Researcher: The target is a dimeric dUTPase of the all-alpha MazG superfamily from Clostridium, possibly just one domain: MHIAKLFEIESKSDNKLFIDNSLSEYKIIARKHVQLHIALSDLASETKCYQYWIGKQKKLNADAILDKYIYCLKHIISLGLYNSYNDIDEIEIEPSEYCLSDQFLNLYIDINDLVISPSKDHFITLIEDYLSLGISLGFTEELITDSFSNCKKQLAL

The starting design is a 93-residue minibinder: SGGYSSFSAEQQRTYAQYALLLQQLRERGAFASAELSREEIDGLIVVARNYITLAERAVEKLGDSEAGRARRRDLERQIAILEAELEILQRRQ

Backbone model:
Amino acid sequence: MHIAKLFEIESKSDNKLFIDNSLSEYKIIARKHVQLHIALSDLASETKCYQYWIGKQKKLNADAILDKYIYCLKHIISLGLYNSYNDIDEIEIEPSEYCLSDQFLNLYIDINDLVISPSKDHFITLIEDYLSLGISLGFTEELITDSFSNCKKQLAL
Amino acid sequence: SGGYSSFSAEQQRTYAQYALLLQQLRERGAFASAELSREEIDGLIVVARNYITLAERAVEKLGDSEAGRARRRDLERQIAILEAELEILQRRQ
Repeated sequence: MHIAKLFEIESKSDNKLFIDNSLSEYKIIARKHVQLHIALSDLASETKCYQYWIGKQKKLNADAILDKYIYCLKHIISLGLYNSYNDIDEIEIEPSEYCLSDQFLNLYIDINDLVISPSKDHFITLIEDYLSLGISLGFTEELITDSFSNCKKQLAL
Repeated sequence: SGGYSSFSAEQQRTYAQYALLLQQLRERGAFASAELSREEIDGLIVVARNYITLAERAVEKLGDSEAGRARRRDLERQIAILEAELEILQRRQ
């Protein structure tokens, strides 16, 4: 996937104009991570992958899943821009063997690894695993890029 | 960028619905036992084949490093799982 295009789109976003710059850099980053956990959990909630009890399988809402997938992706890209991890051109997208519940658990681990040990390598792991989730959800590279470009939702508001 | 990038918006939404169904079957271990229509089986076969194609492309790009060999083994295991799932669906076709 041409990840550099996503960085370019998000860099032109108005979200930076709403950051409370009275906060320390540490507090801004910490809140970006909390927002990322929330956005990822909202996506997980739409997939119903958390159900460990007996019940009828319901048809999932692909449009709602796509909306939350793109919203969470915007948080990831915004975090990468803020930390200057944006010198990535392309990422190879691979399918995952894991079921959705295991993929979400791994993504929470990836976010926490980035909190504990900030690095470009940890950011690359996070975005690789997140894009693989997109393949599992049935989203093509073109659909993700087009939906990311057309998303009007502001992250800060 | 799988072979579905040329799909219409409607075709893309239909593909996503079958990909979500495949993931629900994985979550339950229910490929053999679930009640599926012919249309659902055909859609799941398309998804499984596309996943295999993407995994095979990833294998082709790997180098001969220790990391590359380790990743090759992981991807080959993924392909084997997908081929087993595909075989179950094809028997039900």

Where does it sit?

Modeller: The structures and outcomes here are all computed, and none is measured. The binder's first helix lies across target Leu60, Ala62, Ile65 and Ser136 to Gly138. Its second and third helices meet an acidic target loop carrying Glu92, Glu94 and Glu97.

Researcher: Take Glu27Ser+Ala58Lys. Glu27, in helix 1, lies against target Cys99 and hydrogen-bonds to Leu100 and Ser101. Ala58, in helix 2, touches target Glu94.

Modeller: This mutant is expected to be a weaker binder. Ser27 keeps no steady contact, and Lys58 only grazes target Glu92 and Glu94. The lost hydrogen bonds may simply go uncompensated.

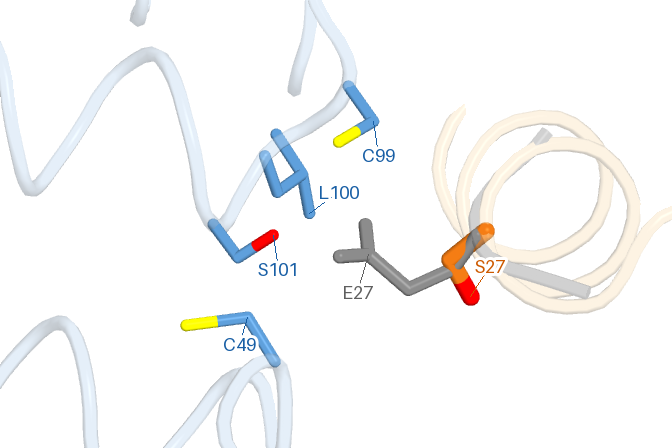
Glu27Ser beside target Cys99, Leu100 and Ser101, with the old side chain gray, the new one orange and target residues blue. These views use one predicted model apiece and draw its polar contacts as dashes; a bond that most other predictions lack is treated as absent in the text.

Researcher: What about Arg28Asp+Lys61Arg? Arg28, in helix 1, brushes target Gln57, while Lys61, in helix 2, forms a salt bridge with target Glu92.

Modeller: The pair is predicted to be harmless but no help, so the parent sequence stays. Asp28 gains a salt bridge to target Lys56, and Arg61 preserves the one to Glu92. Binder Gln24 loses contact with target Gln57, perhaps offsetting the gain.

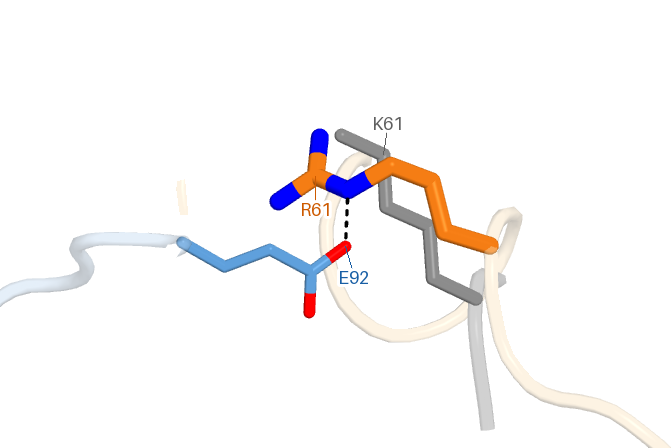
Lys61Arg beside target Glu92.

Researcher: And Ala16Leu+Glu27Gln? Ala16, in helix 1, rests on target Gly138, and Glu27 bonds to Leu100 and Ser101.

Modeller: The modelled interaction gets much weaker. Leu16 reaches target Phe139 and Gln27 still bonds to Ser101, but binder Tyr15 leaves Gly138 and Arg26 loses its bond to target Ser96. Leucine may be too bulky for such a close approach.

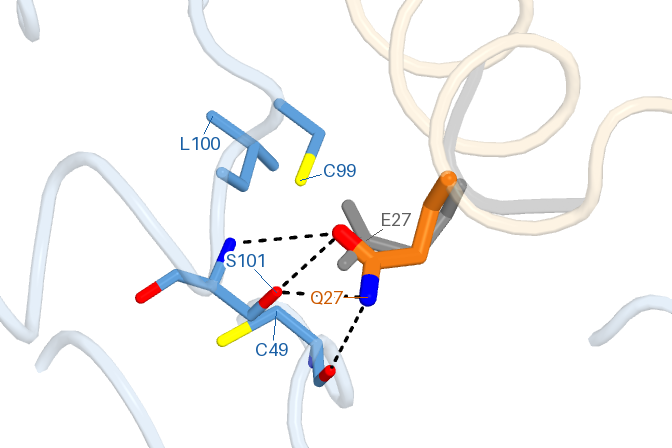
Glu27Gln with target Cys49, Cys99, Leu100 and Ser101.

Researcher: How does Ala16Gly+Glu27Met fare, at those same positions facing target Gly138 and Cys99 to Ser101?

Modeller: It is predicted to be very harmful, and no reliable placement emerges. Glycine removes a packing methyl and tends to loosen helices, while methionine cannot replace glutamate's hydrogen bonds. Either could contribute.

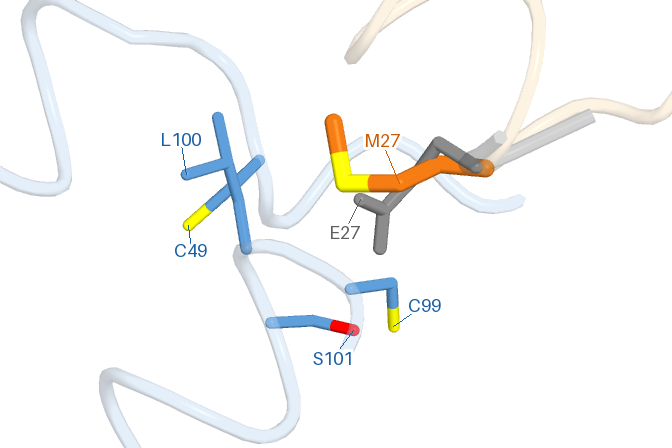
Glu27Met with target Cys49, Cys99, Leu100 and Ser101.

Researcher: Suppose it is Ala16Gly+Gln17Met. Ala16 sits on target Gly138, and neighbouring Gln17 skims Lys59, Leu60 and Ala62.

Modeller: A weaker binder is expected. Gly16 hardly meets the target, Met17 makes no lasting contact, and binder Arg13 loses its salt bridge to target Asp63. This stretch of helix probably sits less snugly.

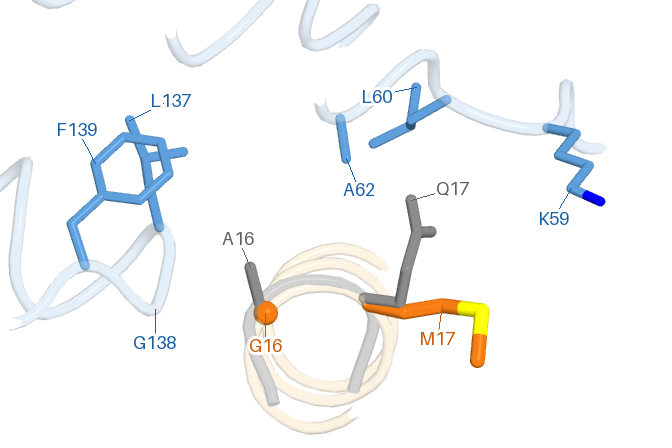
Ala16Gly+Gln17Met near target Lys59, Leu60, Ala62 and Leu137 to Phe139.

Researcher: Consider Glu27Gly+Gln78Arg. Glu27 bonds to target Leu100 and Ser101, and Gln78, in helix 3, lies against Ser96 and Glu97.

Modeller: The modelled interaction gets stronger, and this becomes the parent sequence. Arg78 forms salt bridges with target Glu94 and Glu97. Gly27 only brushes Cys99, but binder Arg26 gains a backbone bond to target Tyr98, and Arg28 bonds to Gln57. Positive charge plausibly suits the acidic loop enough to outweigh Glu27's lost bonds, though neither change appears alone.

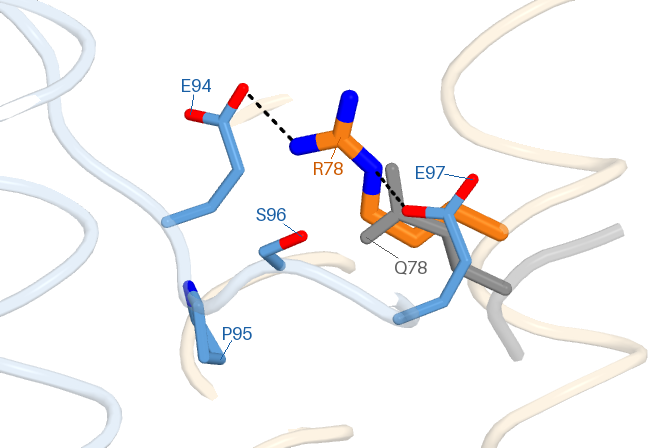
Gln78Arg beside target Glu94 to Glu97.

Researcher: What of Gln23Asn+Ala58Glu? Gln23, in helix 1, touches target Leu100 and bonds to the backbone of Ser136. Ala58 meets target Glu94.

Modeller: This mutant is expected to be a far weaker binder, with no dependable docking. Asparagine may be too short to reach Ser136, and Glu58 would put negative charge beside the acidic loop.

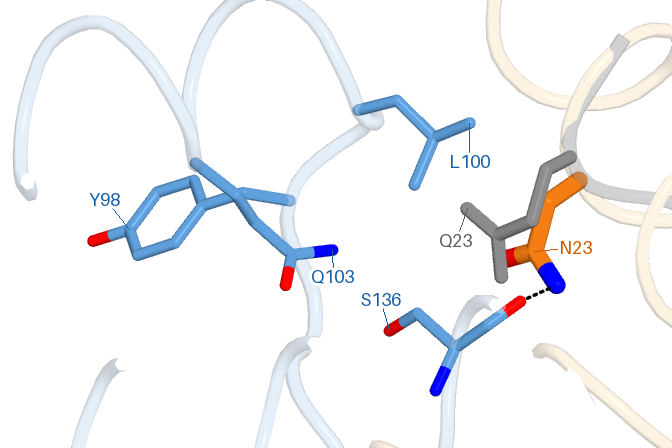
Gln23Asn with target Tyr98, Leu100, Gln103 and Ser136.

Researcher: And Arg28Asp+Leu62Ala? Arg28 now bonds to target Gln57, while binder Leu62, in a loop, has no steady target contact.

Modeller: That is predicted to be helpful, and both changes join the parent sequence. Asp28 pairs with target Lys56, and binder Ala62 stays off the interface. The charge match looks favorable, but the same bridge brought no net gain alongside Lys61Arg. The different background or an indirect effect of Leu62Ala may matter.

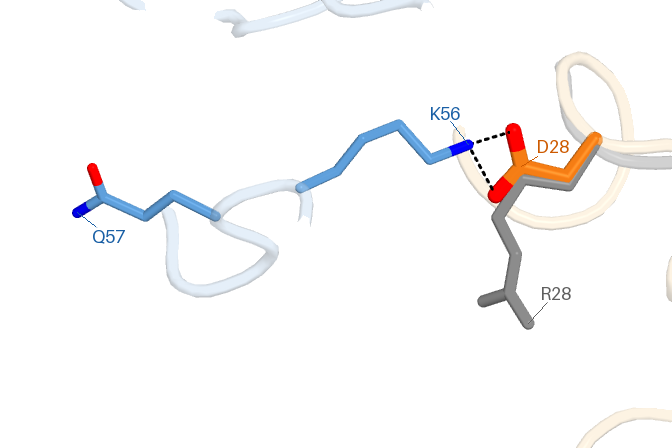
Arg28Asp beside target Lys56 and Gln57.

Researcher: Take Gln24Arg+Arg78Ala. Gln24, in helix 1, bonds to the backbone of target Lys58 and touches Leu60. Arg78 bridges to target Glu94 and Glu97.

Modeller: The modelled interaction gets much weaker, leaving the binder's position uncertain. Alanine cannot make those salt bridges, and Arg24 would bring positive charge to a lysine-rich target loop.

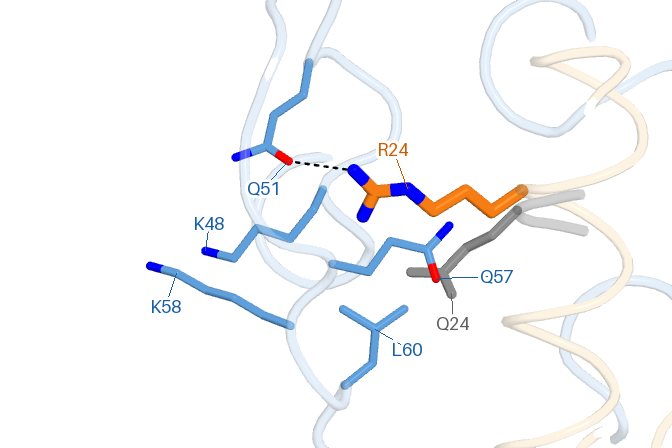
Gln24Arg with target Lys48, Gln51, Gln57, Lys58 and Leu60.

Researcher: How about Arg26Asn+Arg78Tyr? Arg26, in helix 1, bonds to the backbones of target Ser96 and Tyr98 and lies along Glu97 and Cys99. Arg78 pairs with Glu94 and Glu97.

Modeller: Together they are predicted to be very harmful, and no convincing complex forms. Both remove positive charge facing the acidic loop, and asparagine probably lacks arginine's reach.

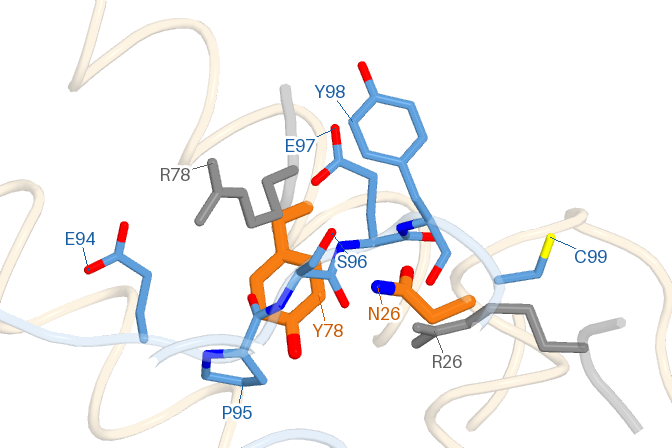
Arg78Tyr+Arg26Asn laid onto the parent sequence's pose, beside target Glu94 to Cys99.

Researcher: What happens with Leu20Met+Leu54Met? Leu20, in helix 1, nestles among target Leu60, Ala62, Ile65 and Leu137. Leu54, in helix 2, covers target Pro95.

Modeller: The modelled interaction is about unchanged, and the parent sequence stays. Both methionines keep those contacts, with Met20 adding target Phe139 and Met54 adding Ile135. These spots seem to accept another flexible hydrophobic side chain without rewarding the extra reach.

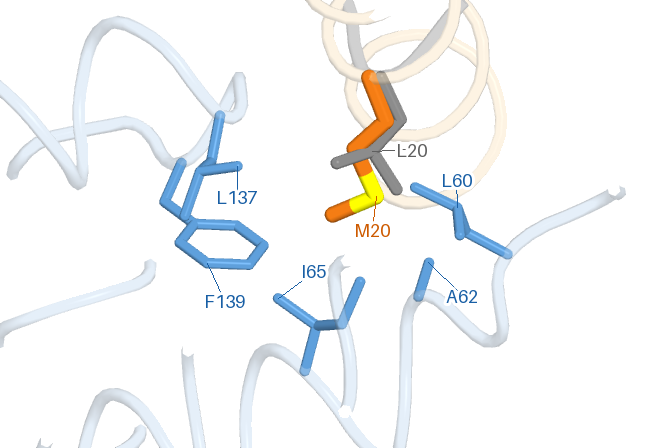
Leu20Met among target Leu60, Ala62, Ile65, Leu137 and Phe139.

Researcher: And Ala16Gly+Leu20Gly? Ala16 now touches target Gly138 and Phe139, and Leu20 fills the hydrophobic patch around Ile65.

Modeller: A far weaker binder is expected, with no trustworthy placement. Glycines a turn apart would strip away the hydrophobic packing and probably destabilize helix 1.

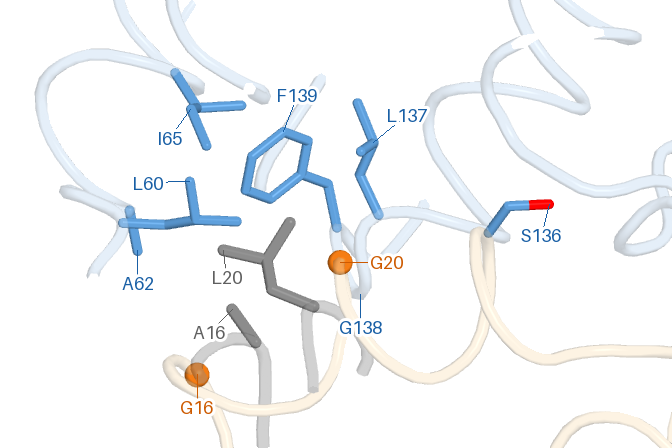
Leu20Gly+Ala16Gly laid onto the parent sequence's pose, near target Leu60, Ala62, Ile65 and Ser136 to Phe139.

Researcher: Consider Ala16Lys+Leu75Met. Ala16 sits against target Gly138 and Phe139, and Leu75, in helix 3, against Glu94.

Modeller: This is predicted to be very harmful. Lys16 touches Phe139 but not Gly138, and Met75 makes no steady contact. The binder shifts, breaking its salt bridges to target Asp63 and Lys56. As with leucine, a long side chain at 16 may force the helix out of place.

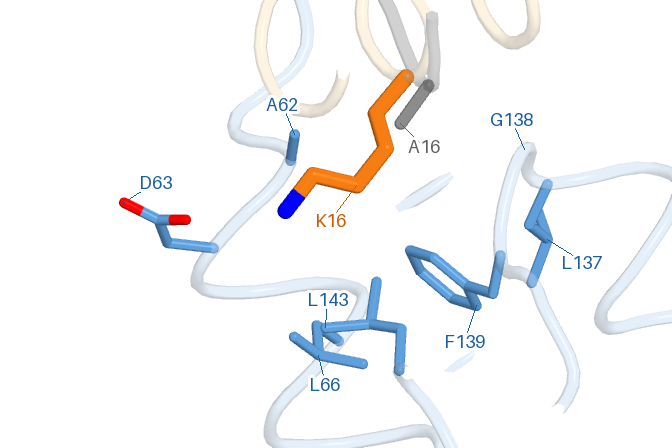
Ala16Lys near target Ala62, Asp63, Leu66, Leu137 to Phe139 and Leu143.

Researcher: What about Leu20Met+Arg26Gln? Leu20 occupies the patch around target Ile65, and Arg26 bonds to Ser96 and Tyr98.

Modeller: The modelled interaction gets much weaker. Gln26 loses hold of the target loop, Met20 trades target Leu60 for Phe139, and the binder moves, parting Asp28 from target Lys56. Since Leu20Met was tolerated alongside Leu54Met, losing Arg26 is the likelier cause.

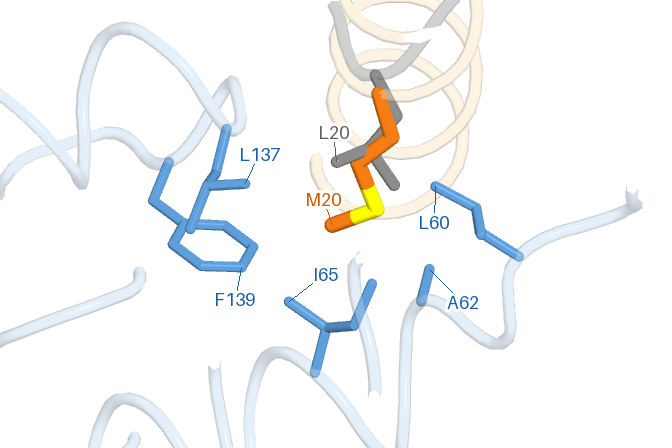
Leu20Met with target Leu60, Ala62, Ile65, Leu137 and Phe139.

Researcher: And Ala58Pro+Lys61Pro? Ala58 now only grazes target Glu92 and Glu94, while Lys61 forms a salt bridge with Glu92.

Modeller: This mutant is expected to be a much weaker binder, and it finds no reliable position. Prolines lack the backbone NH that helices need, so they probably distort helix 2, besides removing the salt bridge.

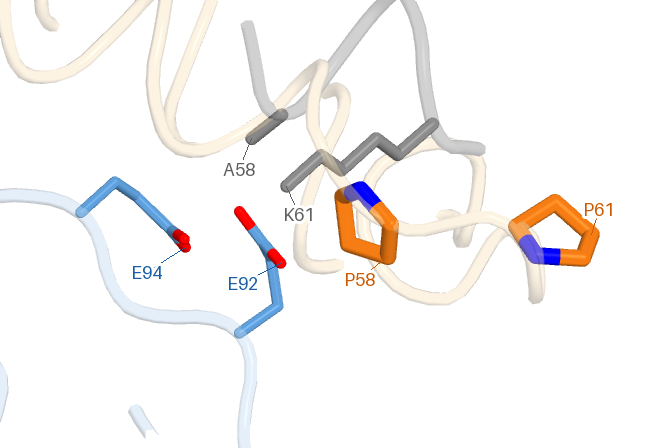
Lys61Pro+Ala58Pro laid onto the parent sequence's pose, beside target Glu92 and Glu94.

Researcher: Which design comes out best?

Modeller: The one carrying Glu27Gly+Arg28Asp+Leu62Ala+Gln78Arg. It is expected to be a much stronger binder than the starting design, and its interface is confidently predicted: SGGYSSFSAEQQRTYAQYALLLQQLRGDGAFASAELSREEIDGLIVVARNYITLAERAVEKAGDSEAGRARRRDLERRIAILEAELEILQRRQ

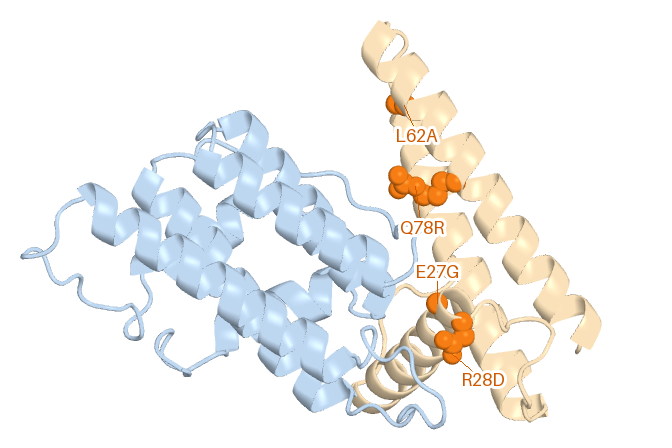
The whole final complex, with the target pale blue, the binder pale orange and side chains differing from the start as orange spheres.

Researcher: So what does this target want from a binder?

Modeller: The predictions favor a closely seated first helix, with alanine at 16 against target Gly138 and leucine, or perhaps methionine, at 20 in the hydrophobic patch. Binder Gln23, Gln24 and Arg26 supply long polar side chains that bond to the target's backbone, while Tyr51 and Leu54 cover target Pro95.

They also favor matched charges: binder Lys61, Arg71 and Arg78 along the acidic loop, Arg13 opposite target Asp63, and Asp28 opposite target Lys56. Binder Glu27's hydrogen bonds appear dispensable, at least alongside Arg78.

They disfavor glycine or bulk at 16, glycine at 20, losing Arg26 or Arg78, prolines in helix 2, and probably like charges facing either target loop. Because the changes come in pairs, each single-position preference remains an inference.